The target is a zeta toxin domain-containing protein from Actinomycetes, possibly a single domain of it: MLAAVMVVEGILRTPEGEGHYDTGWSLYQALAKNTRLYLLSAVWTEEQSRLWLAKRELRGHINYIHQPAAGPAGRLEALERLRSWRVGLVLEPDPTCAAAELDAGWNTAVITHAAYSQPQWRPDYPGTPRPWDDLTEAVERQTELRLTPHRTEQP

The starting design is a 65-residue minibinder: SEEDREIARIARAILRAVAKSAPDEVYVNLPLRRRNRPAVAALLEEELRKSRRFRGPFRLAVAAR

Backbone model:
């Protein structure tokens, strides 16, 4: 059974308060039955997370991981704590973080609510940069790197 | 192909959750790490189209390892 990591902000919890997204709620319930689910939060202390989850009777996850700082570097640092736990999929609201996660060898899916998203995150954004398209390019680039096996991670 | 079944199950859970709540409010990108998995991506994309609850675009990206 694969482990999964769900980023709480932007998938499960709304940024303005104690509300939740219905999609994230339904997804949490489904994944708790089918995966070893971990939660990852950059904003909540363990106590805040415990209280919020207990109030909603969300008890299907294995544990909670606190991200030390916002942004891709902090997200990756938190995820490295799970490297040995066979994480099959990271559920990420931020496509910039998702691209960094893919580059670091994680399997990452982007799930972002329109209300949470930045305009440039969206697949139909007309301008640049376009982080959504960067995910596709990162996938294609990883394919090319796989075709040149002489490269090593740490020469 | 146990890993493929698990990935497909997770992806279907995502799609069902989106269809159940508010489809116009969610964007989903499901990068598959094995390029040999276009059938899984096609099935999930078809399920999104049939739902018609999605108003925005949906994209699948394939991740290679």
């Amino acid at each position: 059974m694969l482990a999964a990591v769900m980023v709480v902000e932007g998938i499960l919890r709304t940024p303005e308060g104690e509300g939740h997204y219905d999609t994230g709620w339904s997804l949490y319930q489904a994944l708790a039955k089918n995966t070893r689910l971990y939660l990852l939060s950059a904003v909540w202390t363990e106590e805040q997370s415990r209280l919020w989850l207990a109030k909603r009777e969300l008890r299907g996850h294995i544990n909670y991981i606190h991200q030390p700082a916002a942004g891709p570097a902090g997200r990756l640092e938190a995820l490295e704590r799970l490297r040995s736990w066979r994480v099959g999929l990271v559920l990420e609201p931020d496509p910039t973080c998702a691209a960094a996660e893919l580059d670091a060898g994680w399997n990452t899916a982007v799930i972002t609510h329109a209300a949470y998203s930045q305009p440039q995150w969206r697949p139909d954004y007309p301008g640049t940069p376009r982080p959504w398209d960067d995910l596709t390019e990162a996938v294609e680039r990883q394919t090319e790197l796989r075709l040149t096996p002489h490269r090593t991670e740490q020469p | 192909s146990e890993e493929d079944r698990e990935i497909a199950r997770i992806a279907r859970a995502i799609l069902r959750a989106v269809a159940k709540s508010a489809p116009d409010e969610v964007y989903v990108n499901l990068p598959l790490r094995r390029r040999n998995r276009p059938a899984v991506a096609a099935l999930l994309e078809e399920e999104l189209r049939k739902s018609r609850r999605f108003r925005g675009p949906f994209r699948l990206a394939v991740a290679a390892r």

The binder's first helix lies across a largely hydrophobic patch formed by the target's L2, L27, L31, L89 and I111. Beside it, a binder strand pairs with the target strand running through V110 and T112. All structures and binding effects here are computed and would need experiments to confirm them.

## Round 1: E6D and R33Q

The E6D/R33Q variant is predicted to bind more tightly than the starting design and becomes the running best. Though shorter, binder D6 still packs against target L2 and hydrogen-bonds to its backbone. Binder R33 has no stable partner, whereas Q33 rests on target V139, and binder I14 now reaches target L91. The added packing may explain the gain, but neither mutation is tested alone.

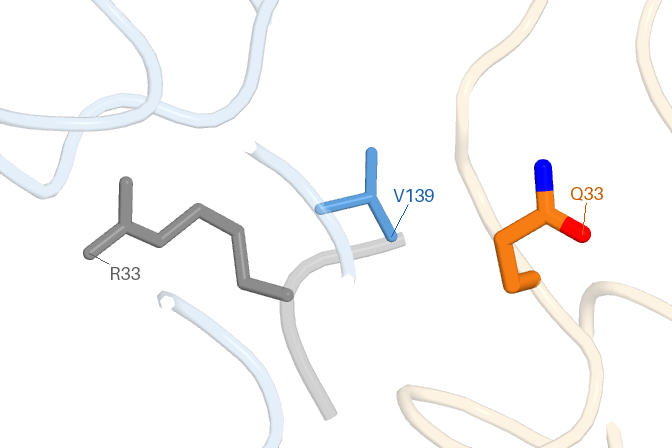
R33Q near target V139, with the old binder laid onto the new pose (old side chain gray, new one orange, target residues blue). Here and below, any dashes link polar atoms that lie close in one sampled model; the discussion ignores those that don't recur across predictions.

## Round 2: I10M and Y27P

With I10M and Y27P, predicted binding is far weaker, and no reliable binding arrangement emerges. In the running best, binder I10 sits against target L31, T35 and L89, while binder Y27 pairs with the backbone of target T112 and touches P123 and W132. Proline lacks a backbone NH and fits strands poorly, making it a plausible cause, although methionine may contribute.

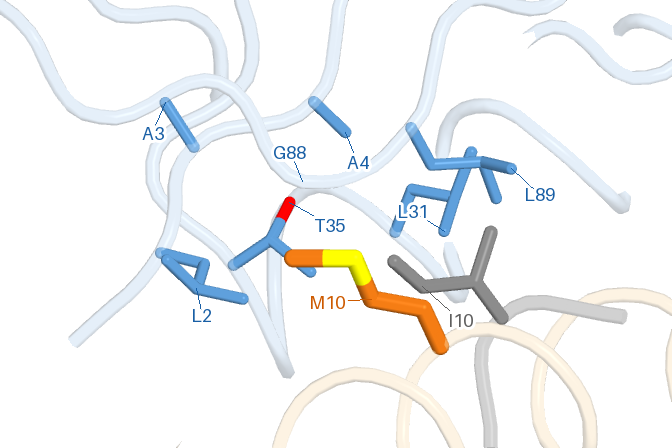
I10M among target L31, T35 and L89.

## Round 3: R9K and E25A

The modelled grip of the R9K/E25A variant loosens. Binder R9 hydrogen-bonds to target N34 and T35, but K9 only grazes N34, perhaps because lysine offers fewer bonding directions than arginine. Binder A25 loses the backbone pairing that E25 makes with target A114. The binder also shifts, giving up contacts with target L2.

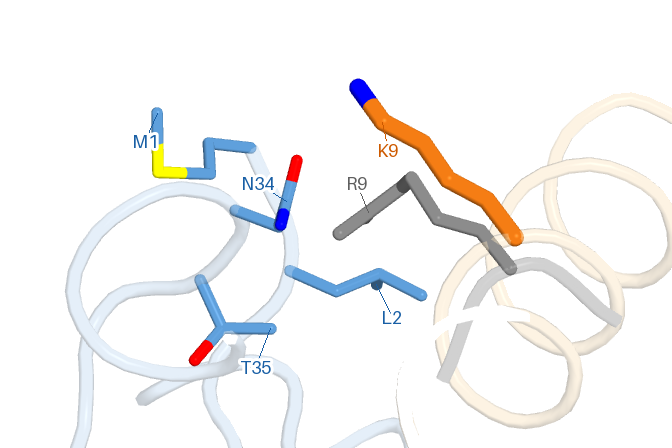
R9K beside target N34 and T35.

## Round 4: S21T and V28M

The binder carrying S21T and V28M roughly matches the running best in predicted binding and is not kept. Binder T21 retains a hydroxyl and a hydrogen bond to target T23, but loses the bond to its backbone. Binder M28 reaches target I111, where V28 hardly meets the target. Gains around binder R35 and R37 appear to be offset by losses along the first helix.

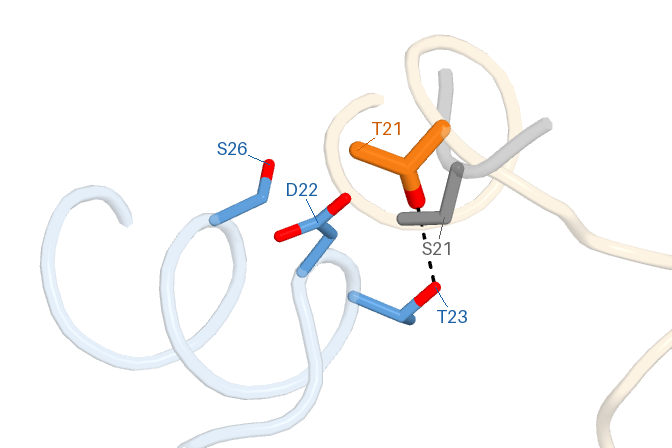
S21T beside target D22, T23 and S26.

## Round 5: E3M and L30S

The E3M/L30S variant is predicted to bind far less tightly, with no dependable placement on the target. Binder E3 ordinarily touches target L2, and binder L30 just brushes target A109. Such light contacts do not explain the result, though serine might remove hydrophobic support from the binder's own fold.

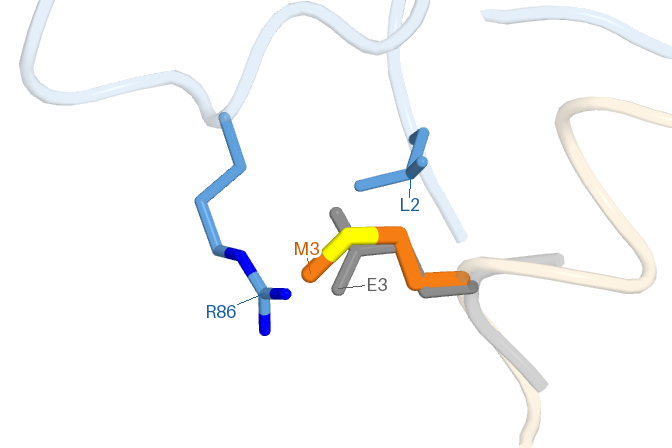
E3M near target L2 and R86, with the variant laid onto the earlier design's pose.

## Round 6: D6K and D24R

In the D6K/D24R variant, the computed association is far weaker, and the binder finds no convincing position. Binder D24 lies near the like-charged target D22, so arginine seems chemically reasonable there. Lysine at binder position 6, however, cannot accept a hydrogen bond from the backbone of target L2 as a carboxylate can, which may outweigh any benefit.

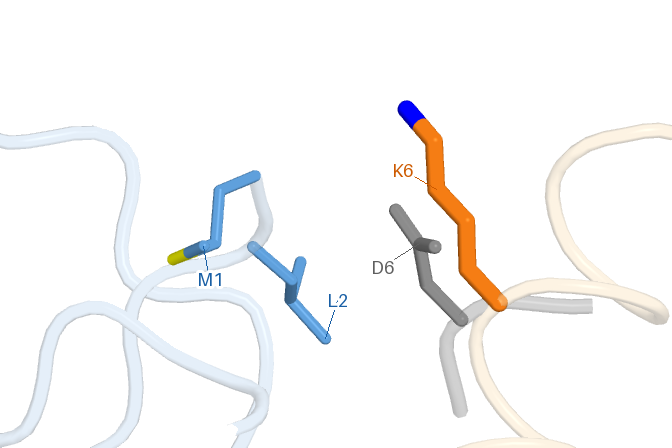
D6K next to target M1 and L2.

## Round 7: I7R and R35N

With I7R and R35N, the predicted grip loosens sharply, leaving the complex ill-defined. Binder I7 packs against target L2 and G88, and binder R35 forms salt bridges with target E140 and E144. The mutations put charge into a nonpolar contact and remove it from an ionic one, and either could be costly.

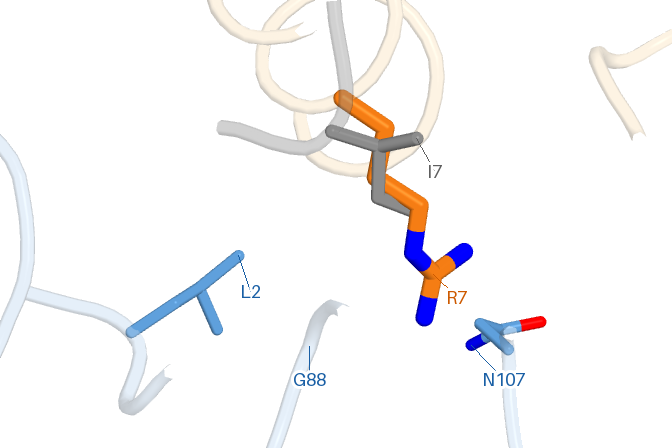
I7R near target L2, G88 and N107.

## Round 8: D24Y and N36L

The binder carrying D24Y and N36L falls far below the running best in predicted binding and has no trustworthy docking position. Binder N36 touches target T143 and hydrogen-bonds to R146, a bond leucine's side chain cannot make. Tyrosine removes the like charge near target D22 but may crowd binder position 24 against target H113.

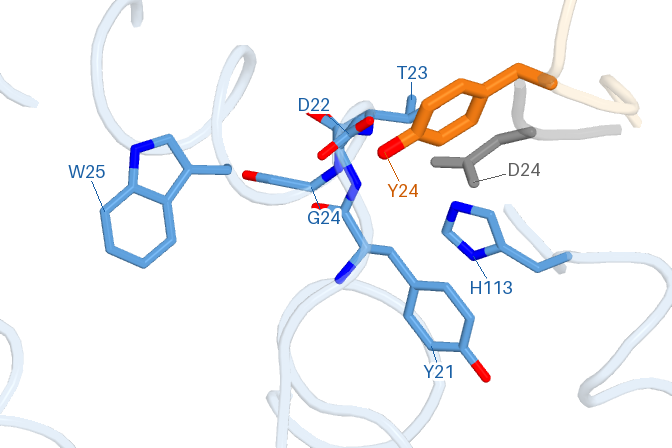
D24Y near target D22, T23 and H113, with the variant laid onto the earlier design's pose.

## Round 9: Y27P and N29R

The Y27P/N29R variant is expected to bind far less tightly, without a credible bound arrangement. Binder Y27 and N29 pair with the backbones of target T112 and V110, respectively. Arginine may also sit poorly where N29 meets target W132 and L135. Proline at 27 has now fared badly with different partners, suggesting that the strand pairing matters.

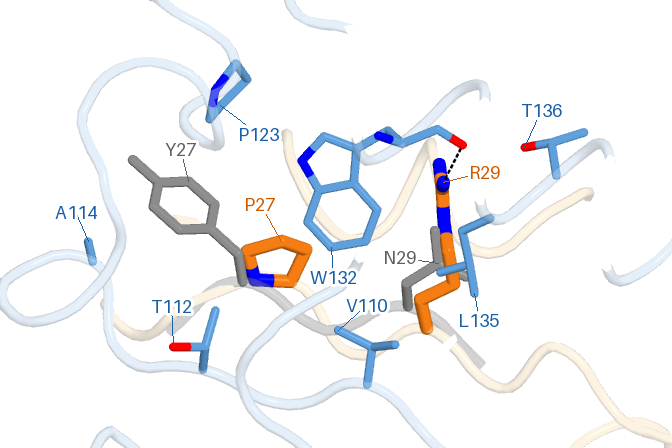
Y27P and N29R along target V110 and T112, near W132 and L135.

## Round 10: A17F and R35N

In the A17F/R35N variant, modelled binding is far weaker, and the binder's location becomes uncertain. Binder A17 fits against target S26 and L27, where a phenyl ring may lack room. R35N again removes the charge facing target E140 and E144, so bulk at 17 cannot be singled out.

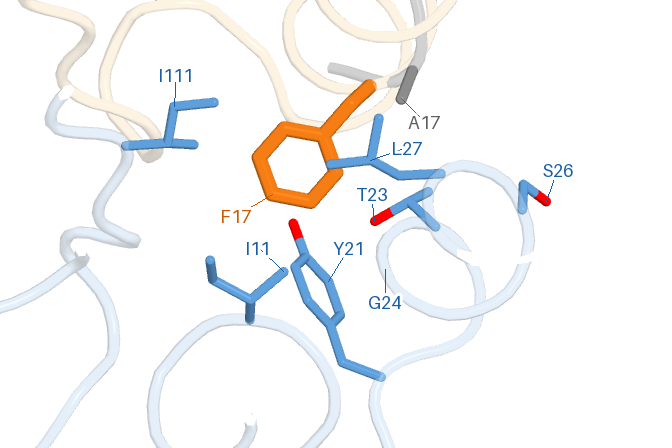
A17F facing target T23, S26 and L27.

## Round 11: R37E and L60A

The computed grip of the R37E/L60A variant loosens. Binder R37 lies near the like-charged target R146, yet E37 finds no lasting partner. Binder position 60 has no stable target contact with either side chain. Binder D6 and R9 lose hydrogen bonds far away, suggesting an indirect effect that the local contacts leave unexplained.

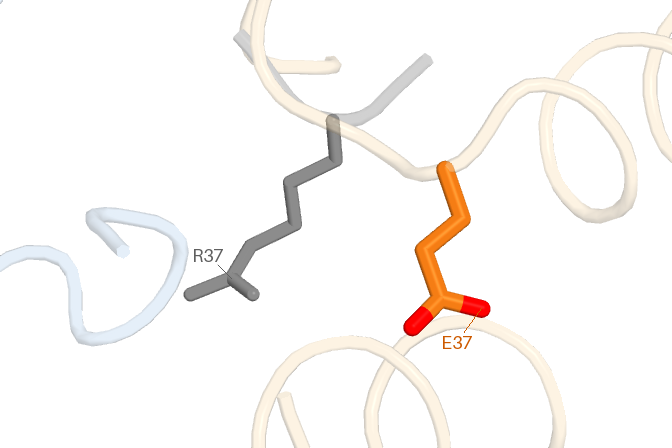
R37E, with the old binder laid onto the new pose and no target residue close enough to draw.

## Round 12: E3H and R37G

The binder carrying E3H and R37G underperforms the running best in predicted binding. Binder H3 only skims target L2, against which E3 packs, and G37 makes no persistent contact. Binder D6 also loses its hydrogen bond to target L2, and binder I10 leaves target T35. The first helix seems less securely seated.

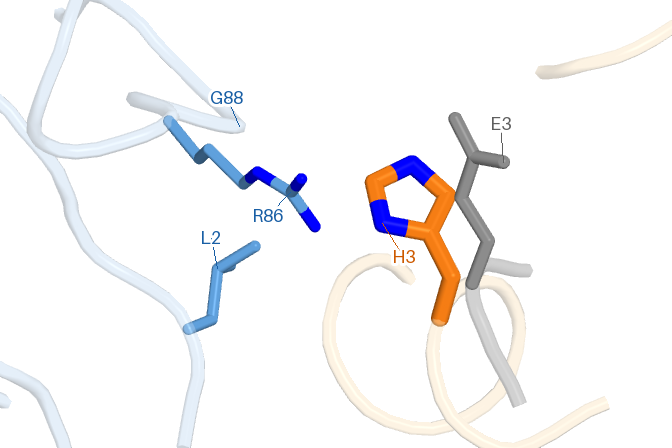
E3H near target L2, R86 and G88.

## Round 13: D6N and I14Y

The D6N/I14Y variant is predicted to bind far less tightly and yields no reliable complex. Binder I14 nests among target L27, L91 and I111, where tyrosine would add bulk and a polar hydroxyl. That looks more disruptive than neutralizing binder D6 beside target L2, but the effects are not separated.

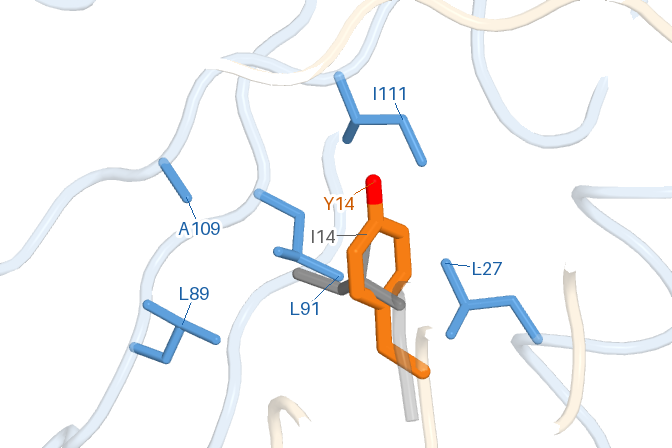
I14Y among target L27, L91 and I111.

## Round 14: I10V and R37P

In the I10V/R37P variant, the expected hold on the target is weaker. Binder V10 keeps target L31 and L89 and gains L2, but loses T35, while binder R9 loses hydrogen bonds to target N34 and T35. Binder P37 has no stable contact. Every replacement of R37 has accompanied weaker predicted binding, always alongside another mutation, so its own role remains uncertain.

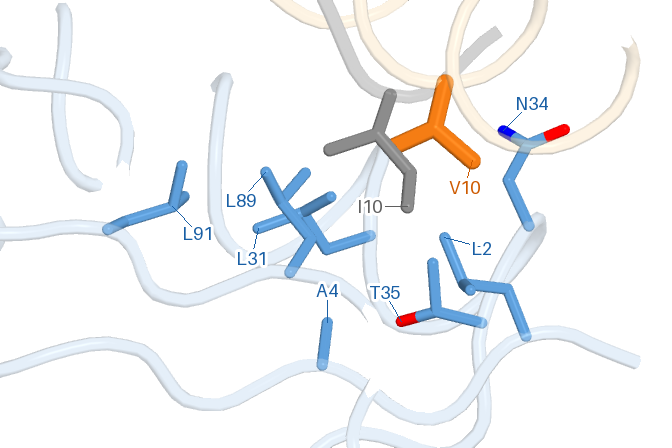
I10V among target L2, L31, T35 and L89.

## Round 15: V18I and P31L

With V18I and P31L, the predicted grip tightens greatly, and this variant becomes the running best. Binder V18 scarcely meets target T23, whereas I18 packs against target L27. Binder P31 rests on target T108 and A109; L31 instead reaches target L102, V110 and L135 and pairs with the backbone of T108.

Leucine supplies both hydrophobic reach and the backbone NH that proline lacks, plausibly extending the shared sheet, though I18 may share the credit. The binder shifts, and its first helix trades some hydrogen bonds from R9 for packing against target M1, L2 and N34.

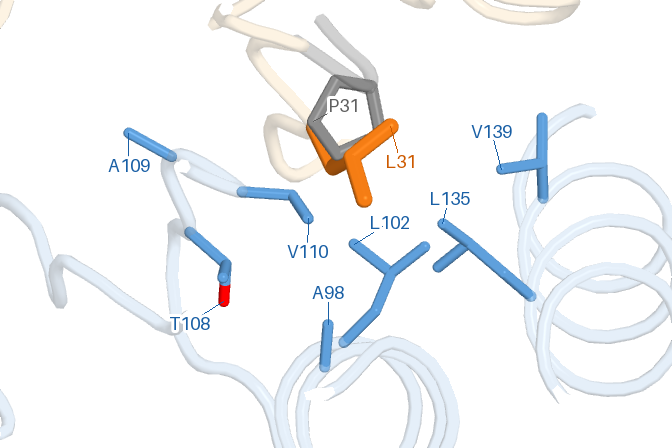
P31L near target L102, T108, V110 and L135.

## Round 16: A13L and V62A

The binder carrying A13L and V62A about equals the running best in predicted binding and is not kept. Binder L13 keeps the contact A13 makes with target N34 and adds target L31. Binder position 62 has no stable target contact before or after. The extra packing brings no evident net benefit.

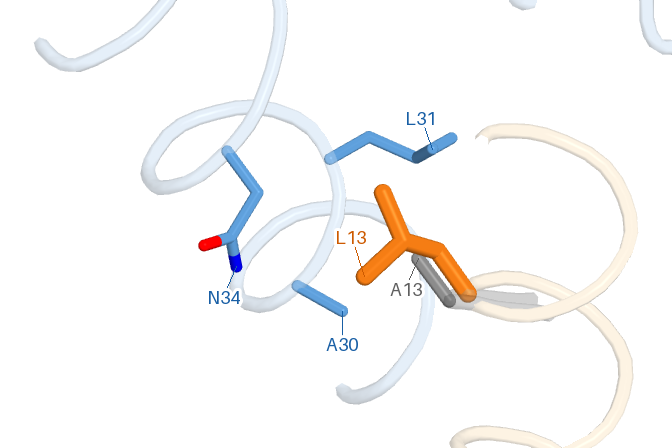
A13L beside target A30, L31 and N34.

## The design and its site

The best design comes from round 15, carries E6D, V18I, P31L and R33Q, and is predicted to bind far better than the start: SEEDRDIARIARAILRAIAKSAPDEVYVNLLLQRRNRPAVAALLEEELRKSRRFRGPFRLAVAAR

Its interface is modelled with confidence. Binder Q33 now hydrogen-bonds to the backbones of target L102 and W106, and binder N36 to target N107.

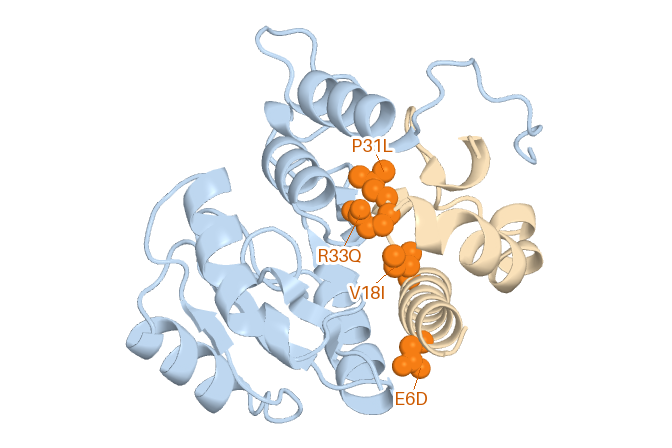
The final complex, with the target pale blue, the binder pale orange and side chains that differ from the start as orange spheres.

The predictions favor a helix with aliphatic side chains at binder positions 7, 10, 14 and 18, covering the patch around target L27, L31, L89 and L91, with small alanine at 17. Around this face, they favor an acidic residue at 6, arginine at 9 and a small hydroxyl side chain at 21 for hydrogen bonding.

They also favor an unbroken strand, with binder positions 25, 27, 29 and 31 pairing with target A114, T112, V110 and T108. Leucine at 31 suits the hydrophobic surface at target L102 and L135, and glutamine at 33 suits the nearby backbone.

Because mutations come in pairs, the cautions are provisional. The predictions argue against proline in the paired strand, aromatic bulk at binder positions 14 and 17, positive charge at 6 and 7, and replacing the arginines at 35 and 37 merely because they lack contacts in the final complex.